The target is a putative restriction endonuclease domain-containing protein from Myxococcota.

Target sequence: MPFQRENSPIPIPPPGEDELPYDDGEPMESERHRAQMDMLIEVLKLFWRDRDDVFVAGNMAIYFSELQAKKNDFRGPDVFVVLDTNRRERKSWVVWQEDGRTPDVVIELLSESTEAVDRGEKMRVYAKLLRVPEYYLFDPFSGAFEAYALDRATRSYVPVPPEANGDVVSACLGLRLGVRHGTYLGLEADWLRWLDAKGRVLPTAEEQARAAEEQARAAGDEAKRLAARLAAYERHFGPLPGGSSD

Starting minibinder: MSRYDDLKIVQFYYTKEEGEVYFDTEEDREGFNEFLELLGLDDYKDLGLSDLDEDEAELPIFFQ

Here is the predicted structure of the unmutated complex.
Amino acid sequence: MPFQRENSPIPIPPPGEDELPYDDGEPMESERHRAQMDMLIEVLKLFWRDRDDVFVAGNMAIYFSELQAKKNDFRGPDVFVVLDTNRRERKSWVVWQEDGRTPDVVIELLSESTEAVDRGEKMRVYAKLLRVPEYYLFDPFSGAFEAYALDRATRSYVPVPPEANGDVVSACLGLRLGVRHGTYLGLEADWLRWLDAKGRVLPTAEEQARAAEEQARAAGDEAKRLAARLAAYERHFGPLPGGSSD
Amino acid sequence: MSRYDDLKIVQFYYTKEEGEVYFDTEEDREGFNEFLELLGLDDYKDLGLSDLDEDEAELPIFFQ
Repeated sequence: MPFQRENSPIPIPPPGEDELPYDDGEPMESERHRAQMDMLIEVLKLFWRDRDDVFVAGNMAIYFSELQAKKNDFRGPDVFVVLDTNRRERKSWVVWQEDGRTPDVVIELLSESTEAVDRGEKMRVYAKLLRVPEYYLFDPFSGAFEAYALDRATRSYVPVPPEANGDVVSACLGLRLGVRHGTYLGLEADWLRWLDAKGRVLPTAEEQARAAEEQARAAGDEAKRLAARLAAYERHFGPLPGGSSD
Repeated sequence: MSRYDDLKIVQFYYTKEEGEVYFDTEEDREGFNEFLELLGLDDYKDLGLSDLDEDEAELPIFFQ
């Protein structure tokens, strides 16, 4: 039977992020797991580099109770996105410091050691406590990909079937997720990628740099061709009006 | 006005002397029991509250 105190204690302010653990100290499961997490984060940060109203992070604790820290049970999602916020640097996502804001999108990268938790306890926490609209599971080795959308009335996840090509729409982000074969950080694998609304892959920084280099090379080649044609014209007909001196 | 309007704060108290949790309101009790259920715990004794350094603890829970 609960015991009531005659005088309620004066509430103390809950701790802030500087007073809470921000890392559980556990290593990632594998190099590919880490690389996949890094790719998903990098690509969104690059794509949204001119926005100040989103936060993207991974392997960062989300605190909805100080008790999580005392149990040493503060492992956060592998990747998460919060909309309608700011880009300030954080050690952890502390719900009571963020006006009750929680992630709009969570992605968990499955491993043998974490799969039961990702499908059980974490899935319940994301749906019931944090009310995360979109929850995605991806196994970096098998390529298994599952998507869930929150039913707000039941506070539970409903599976979202993929499109015929295996891609899934992220309504919250206006993007898509899909599996594509390629090389990242020297690893060749089937990667979970962000796609634009038309299904085109959002590039990594390396891919974007290579595309820019190729465009510059092509523009240089076209400039050389035009210069050669102008020179041939001027040999035959004389200089163009107004452009022969220098 | 979004999905963030209804942050809940669940207050509970624990004392090592009694080994019991207690609440100021029935709403807090109901919220605490929901928290346990969501974590898959049968009883608050599975939270390890006896392992805290303090003789008395207040550990608010924040959720939607």

All structures and binding outcomes here are computed predictions, not measurements.

Problem: The binder's loop residue Asp24 has no steady target contact, while its helical Phe35 rests against the target's Phe64 and Leu129. What does D24E/F35L do?

Solution: The pair is predicted to impair binding and is dropped. The variant cannot be placed reliably. A smaller residue 35 may underfill the hydrophobic contact, but neither substitution is tested alone.

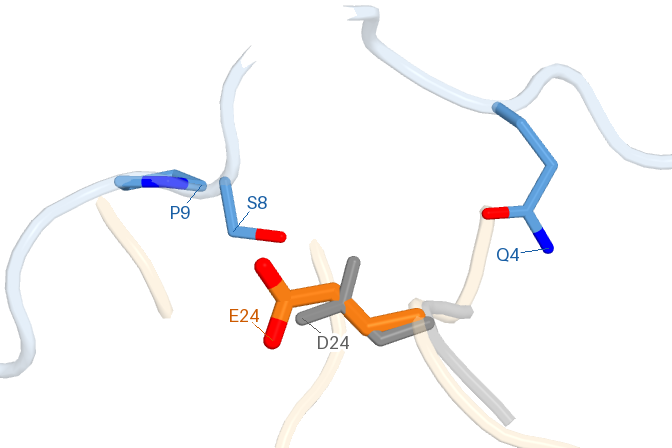
D24E, overlaid on the earlier pose, near Gln4, Ser8 and Pro9, with the old side chain gray, the new one orange and target residues blue. Throughout, dashed lines are the polar contacts of just the one model drawn; the text follows the consensus of the predictions, so the two can differ.

Problem: In the binder's third strand, the Pro60 backbone hydrogen-bonds to target Ser65. The binder's terminal Gln64 bonds to the Gly100 and Leu129 backbones and touches Arg131. How does P60N/Q64L fare?

Solution: Predicted affinity rises, and both substitutions are kept. Asn60 hydrogen-bonds to target Glu66 through backbone and side chain. Leu64 loses Gly100 but adds packing on Leu130 and backbone bonds to Arg131 and Arg155. Either the backbone NH that proline lacks or the added nonpolar contact could be responsible.

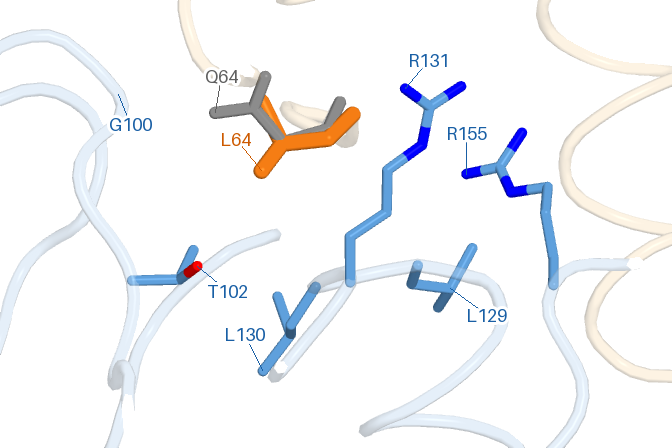
Q64L with target Gly100, Leu129, Leu130, Arg131 and Arg155.

Problem: The binder's helical Leu38 lies against target Lys128, Leu129 and Arg155. What follows from L38Q?

Solution: This is expected to reduce affinity sharply, so Leu38 stays. No dependable pose emerges. A polar amide probably suits the leucine and the aliphatic stems of lysine and arginine poorly.

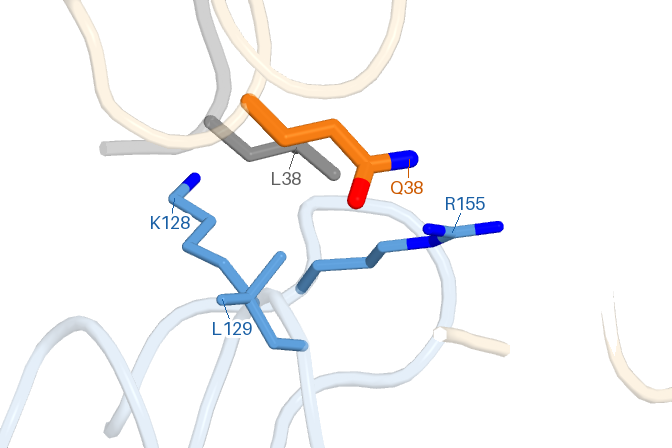
L38Q with target Lys128, Leu129 and Arg155.

Problem: Phe62, in the binder's third strand, touches target Pro14, Phe64 and Trp96 and pairs backbones with Phe64. What about F62V?

Solution: Predicted binding is essentially unchanged, and Phe62 is retained. Valine preserves the backbone bond and packs against target Val95 and Trp96. Its preference for strands may offset the lost ring.

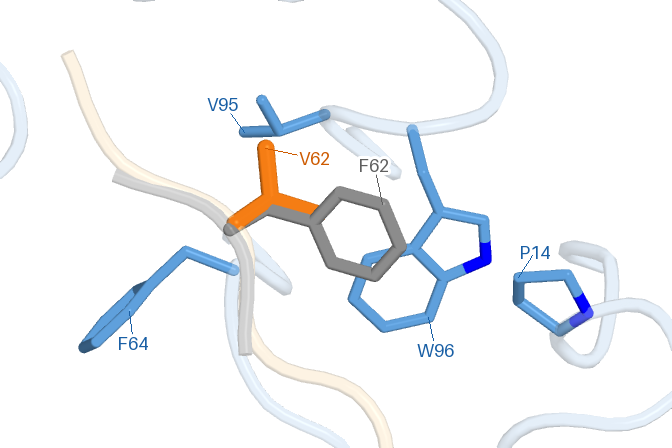
F62V with target Pro14, Phe64, Val95 and Trp96.

Problem: In the binder's loops, Leu7 touches target Gly100, while Leu47 touches Leu67 and bonds through its backbone to Lys71. What is the effect of L7F/L47E?

Solution: It comes out behind the best design so far in the prediction. The binder shifts, Phe7 meets target Arg131, and Glu47 has no lasting contact. Binder Asp6 gains a salt bridge to Arg152, but Leu49 leaves Leu67. Charge beside that hydrophobic residue may be costly, though the substitutions cannot be separated.

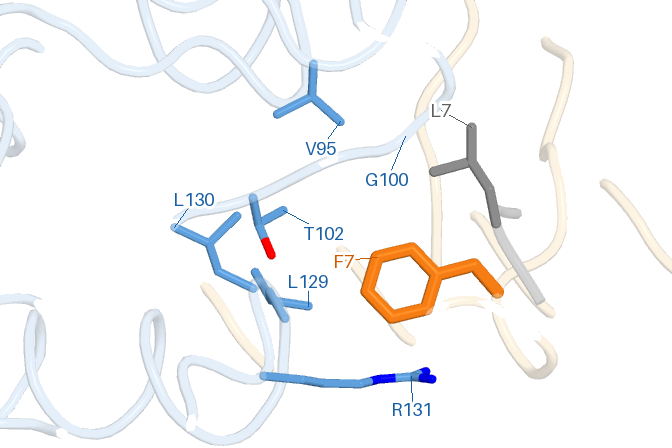
L7F with target Gly100, Leu129, Leu130 and Arg131.

Problem: Tyr13, in the binder's first strand, has no steady target contact, and Phe62 still touches target Pro14, Phe64 and Trp96. What does Y13D/F62V give?

Solution: Predicted affinity falls steeply, the pose becomes uncertain, and the pair is discarded. Because F62V alone was neutral, suspicion falls on Y13D or the combination. Aspartate is a poor strand former and may unsettle the binder's fold.

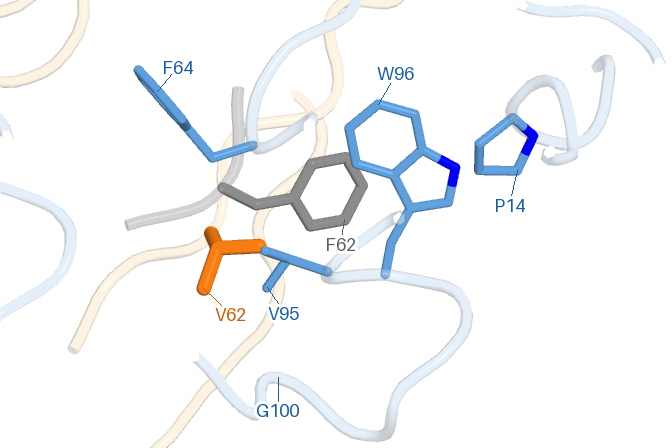
F62V with target Pro14, Phe64, Val95 and Trp96.

Problem: Glu58, in the binder's third strand, leans on target Pro11. How does E58Q compare?

Solution: It is predicted to boost binding greatly and is carried forward. Gln58 keeps Pro11, adds packing on Ile12 and hydrogen-bonds to the Ile12 backbone. An amide can donate a hydrogen bond where a carboxylate cannot, and neutrality probably suits this proline-rich loop.

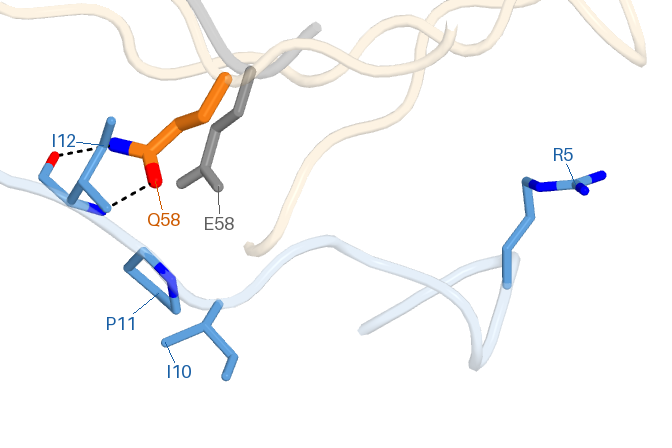
E58Q with target Ile10, Pro11 and Ile12.

Problem: The binder's Leu64 touches target Arg131 and bonds through its backbone to Leu129 and Arg155. What happens with L64F?

Solution: The variant comes out far behind in the prediction, with no trustworthy pose, so Leu64 remains. The site accommodates glutamine and leucine, suggesting that a rigid ring is too bulky.

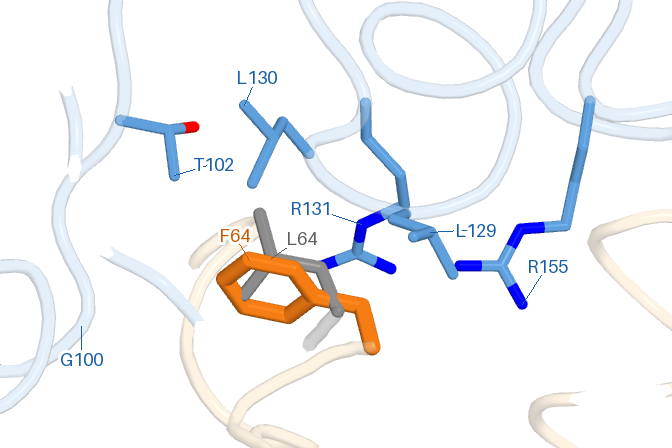
L64F with target Leu129, Leu130, Arg131 and Arg155.

Problem: Tyr22, in the binder's second strand, has no steady target contact in the best design so far. Does Y22R matter?

Solution: Predicted affinity holds about level, and the substitution is not adopted. Arg22 finds no consistent partner either, which probably explains the tolerance.

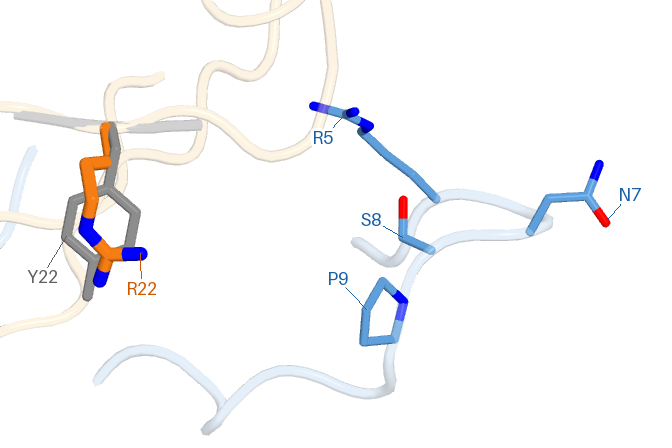
Y22R near target Arg5, Asn7, Ser8 and Pro9.

Problem: The binder's Phe62 still sits among target Pro14, Phe64 and Trp96. What does this step, F62L, do?

Solution: It is predicted to diminish binding and is set aside. Leu62 keeps the backbone bond and touches target Val95 and Trp96, as valine did, so these contacts do not explain the different outcome. Leucine's weaker strand preference may contribute.

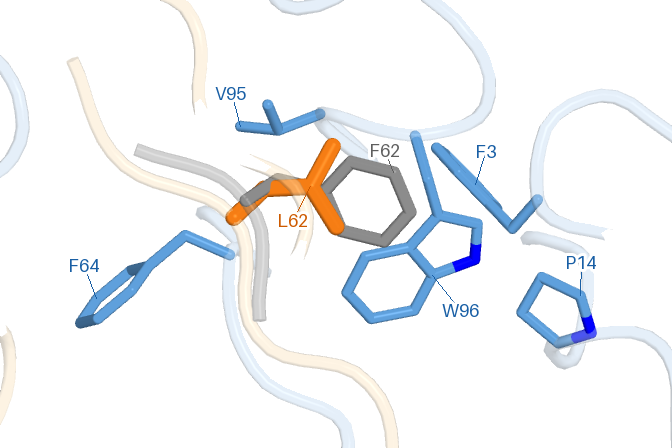
F62L with target Pro14, Phe64, Val95 and Trp96.

Problem: The binder's loop residue Glu18 has no persistent target contact. What comes of E18Q?

Solution: Predicted affinity falls, so Glu18 stays. Gln18 also lacks a partner, and contacts offer no clear explanation. Longer-range attraction to the target's nearby Arg5 may be lost.

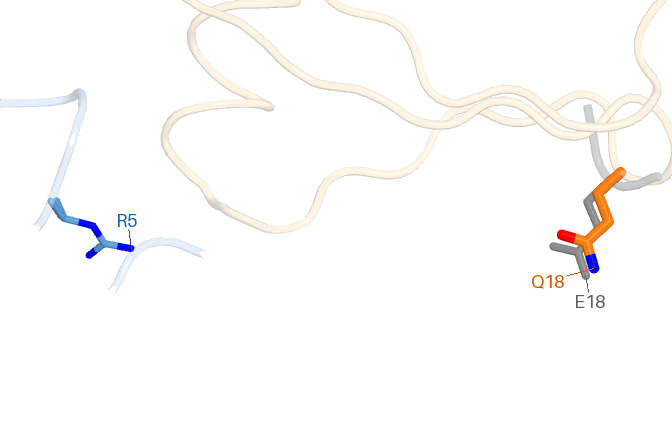
E18Q near target Arg5.

Problem: F62Y adds a hydroxyl to the binder ring that touches target Pro14, Phe64 and Trp96. What is the result?

Solution: This is expected to reduce affinity substantially and is rejected. Tyr62 retains Phe64 and Trp96 but loses Pro14, and binder Gln58 loses its bond to Ile12. The hydroxyl gains no target hydrogen bond and may displace the strand in these nonpolar surroundings.

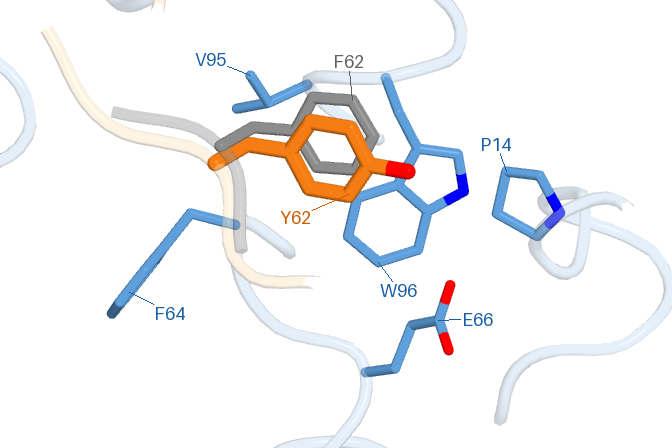
F62Y with target Pro14, Phe64, Val95 and Trp96.

Problem: The binder's Leu47 now contacts the target only through a backbone bond to Lys71. How does L47W do?

Solution: It is predicted to impair binding severely, and Leu47 is kept. The complex has no convincing arrangement. Tryptophan may crowd the binder's loop or the neighboring target helix.

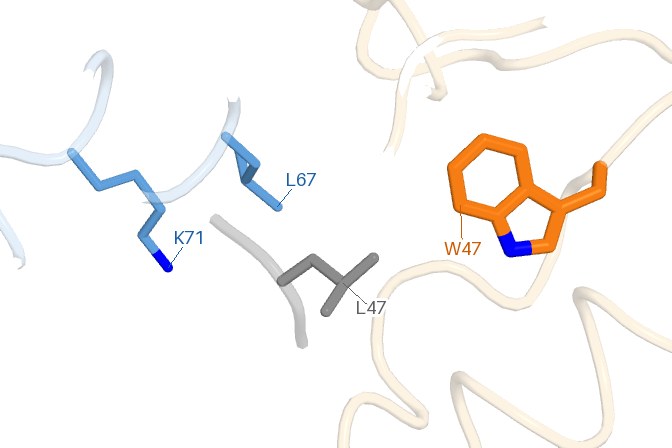
L47W, overlaid on the earlier pose, near target Leu67 and Lys71.

Problem: The binder's Asn60 bonds through its backbone to target Ser65 and Glu66, and its side chain also engages Glu66. What does N60H change?

Solution: It is expected to enhance affinity and becomes the best design so far. His60 preserves those contacts, packs against Pro14 and hydrogen-bonds to the Ile12 backbone. Its ring appears to bridge two parts of the target. Binder Tyr13, Asp24 and Gln58 also gain bonds to target Pro9, Ser8 and Ile10, respectively.

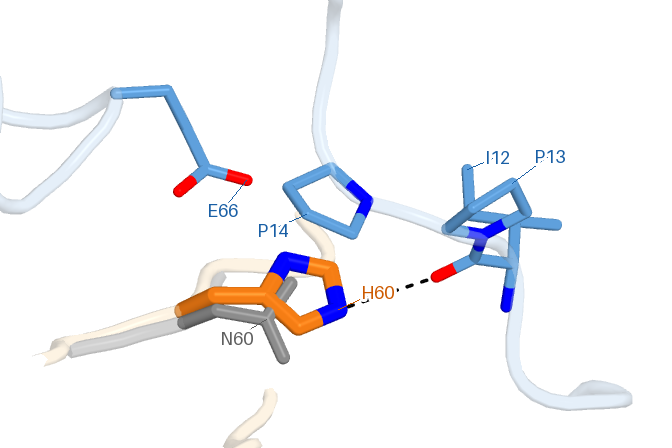
N60H with target Ile12, Pro13, Pro14 and Glu66.

Problem: In the binder's third strand, Leu59 touches target Glu66 and Lys70, while Phe62 touches Pro14 and Trp96. Where does L59Y/F62Y land?

Solution: It comes out behind in the prediction and is dropped. Tyr59 trades Lys70 for Leu67, Tyr62 trades Pro14 for Phe64, and the new bonds to target Ser8, Pro9 and Ile10 disappear. F62Y was unfavorable alone and is a plausible cause, but Tyr59's share is unknown.

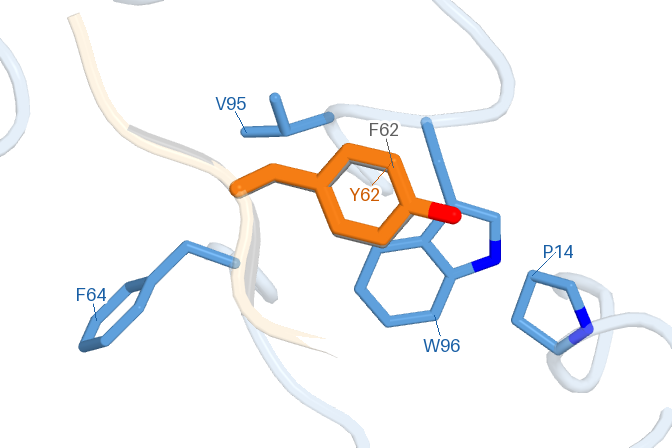
F62Y with target Pro14, Phe64, Val95 and Trp96.

The best design overall carries E58Q/P60H/Q64L. It has a confidently modelled interface and comes out far ahead of the start in the prediction.

Final sequence: MSRYDDLKIVQFYYTKEEGEVYFDTEEDREGFNEFLELLGLDDYKDLGLSDLDEDEAQLHIFFL

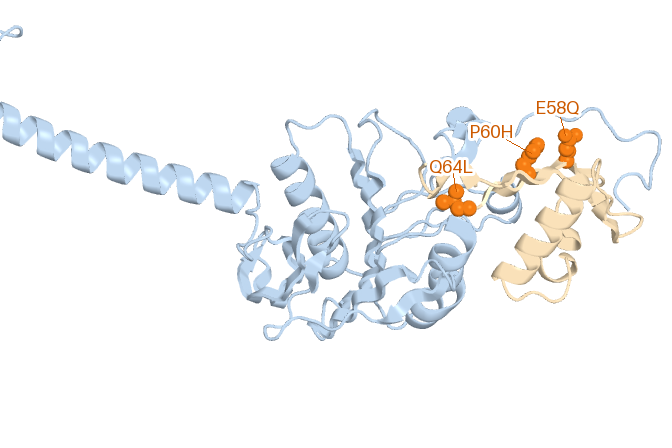
The final complex, with the target pale blue, the binder pale orange and side chains that differ from the start as orange spheres.

The predictions favor a binder whose third strand pairs with the target around Phe64 and engages its proline-rich loop. That means a neutral hydrogen-bond donor at binder position 58 and a histidine at 60 spanning target Ile12, Pro14 and Glu66. Position 62 suits phenylalanine against Trp96, with valine tolerated, and 64 suits leucine. Nonpolar Phe35 and Leu38 cover target Leu129, while binder Arg3, never varied, forms a salt bridge to Asp104.

The predictions disfavor tyrosine or leucine at 62, glutamine at 38, and bulky rings at 47 or 64. They also favor keeping binder Tyr13 and Glu18, which lacked steady contacts when tested but reach target Pro9 and Arg5, respectively, in the final model.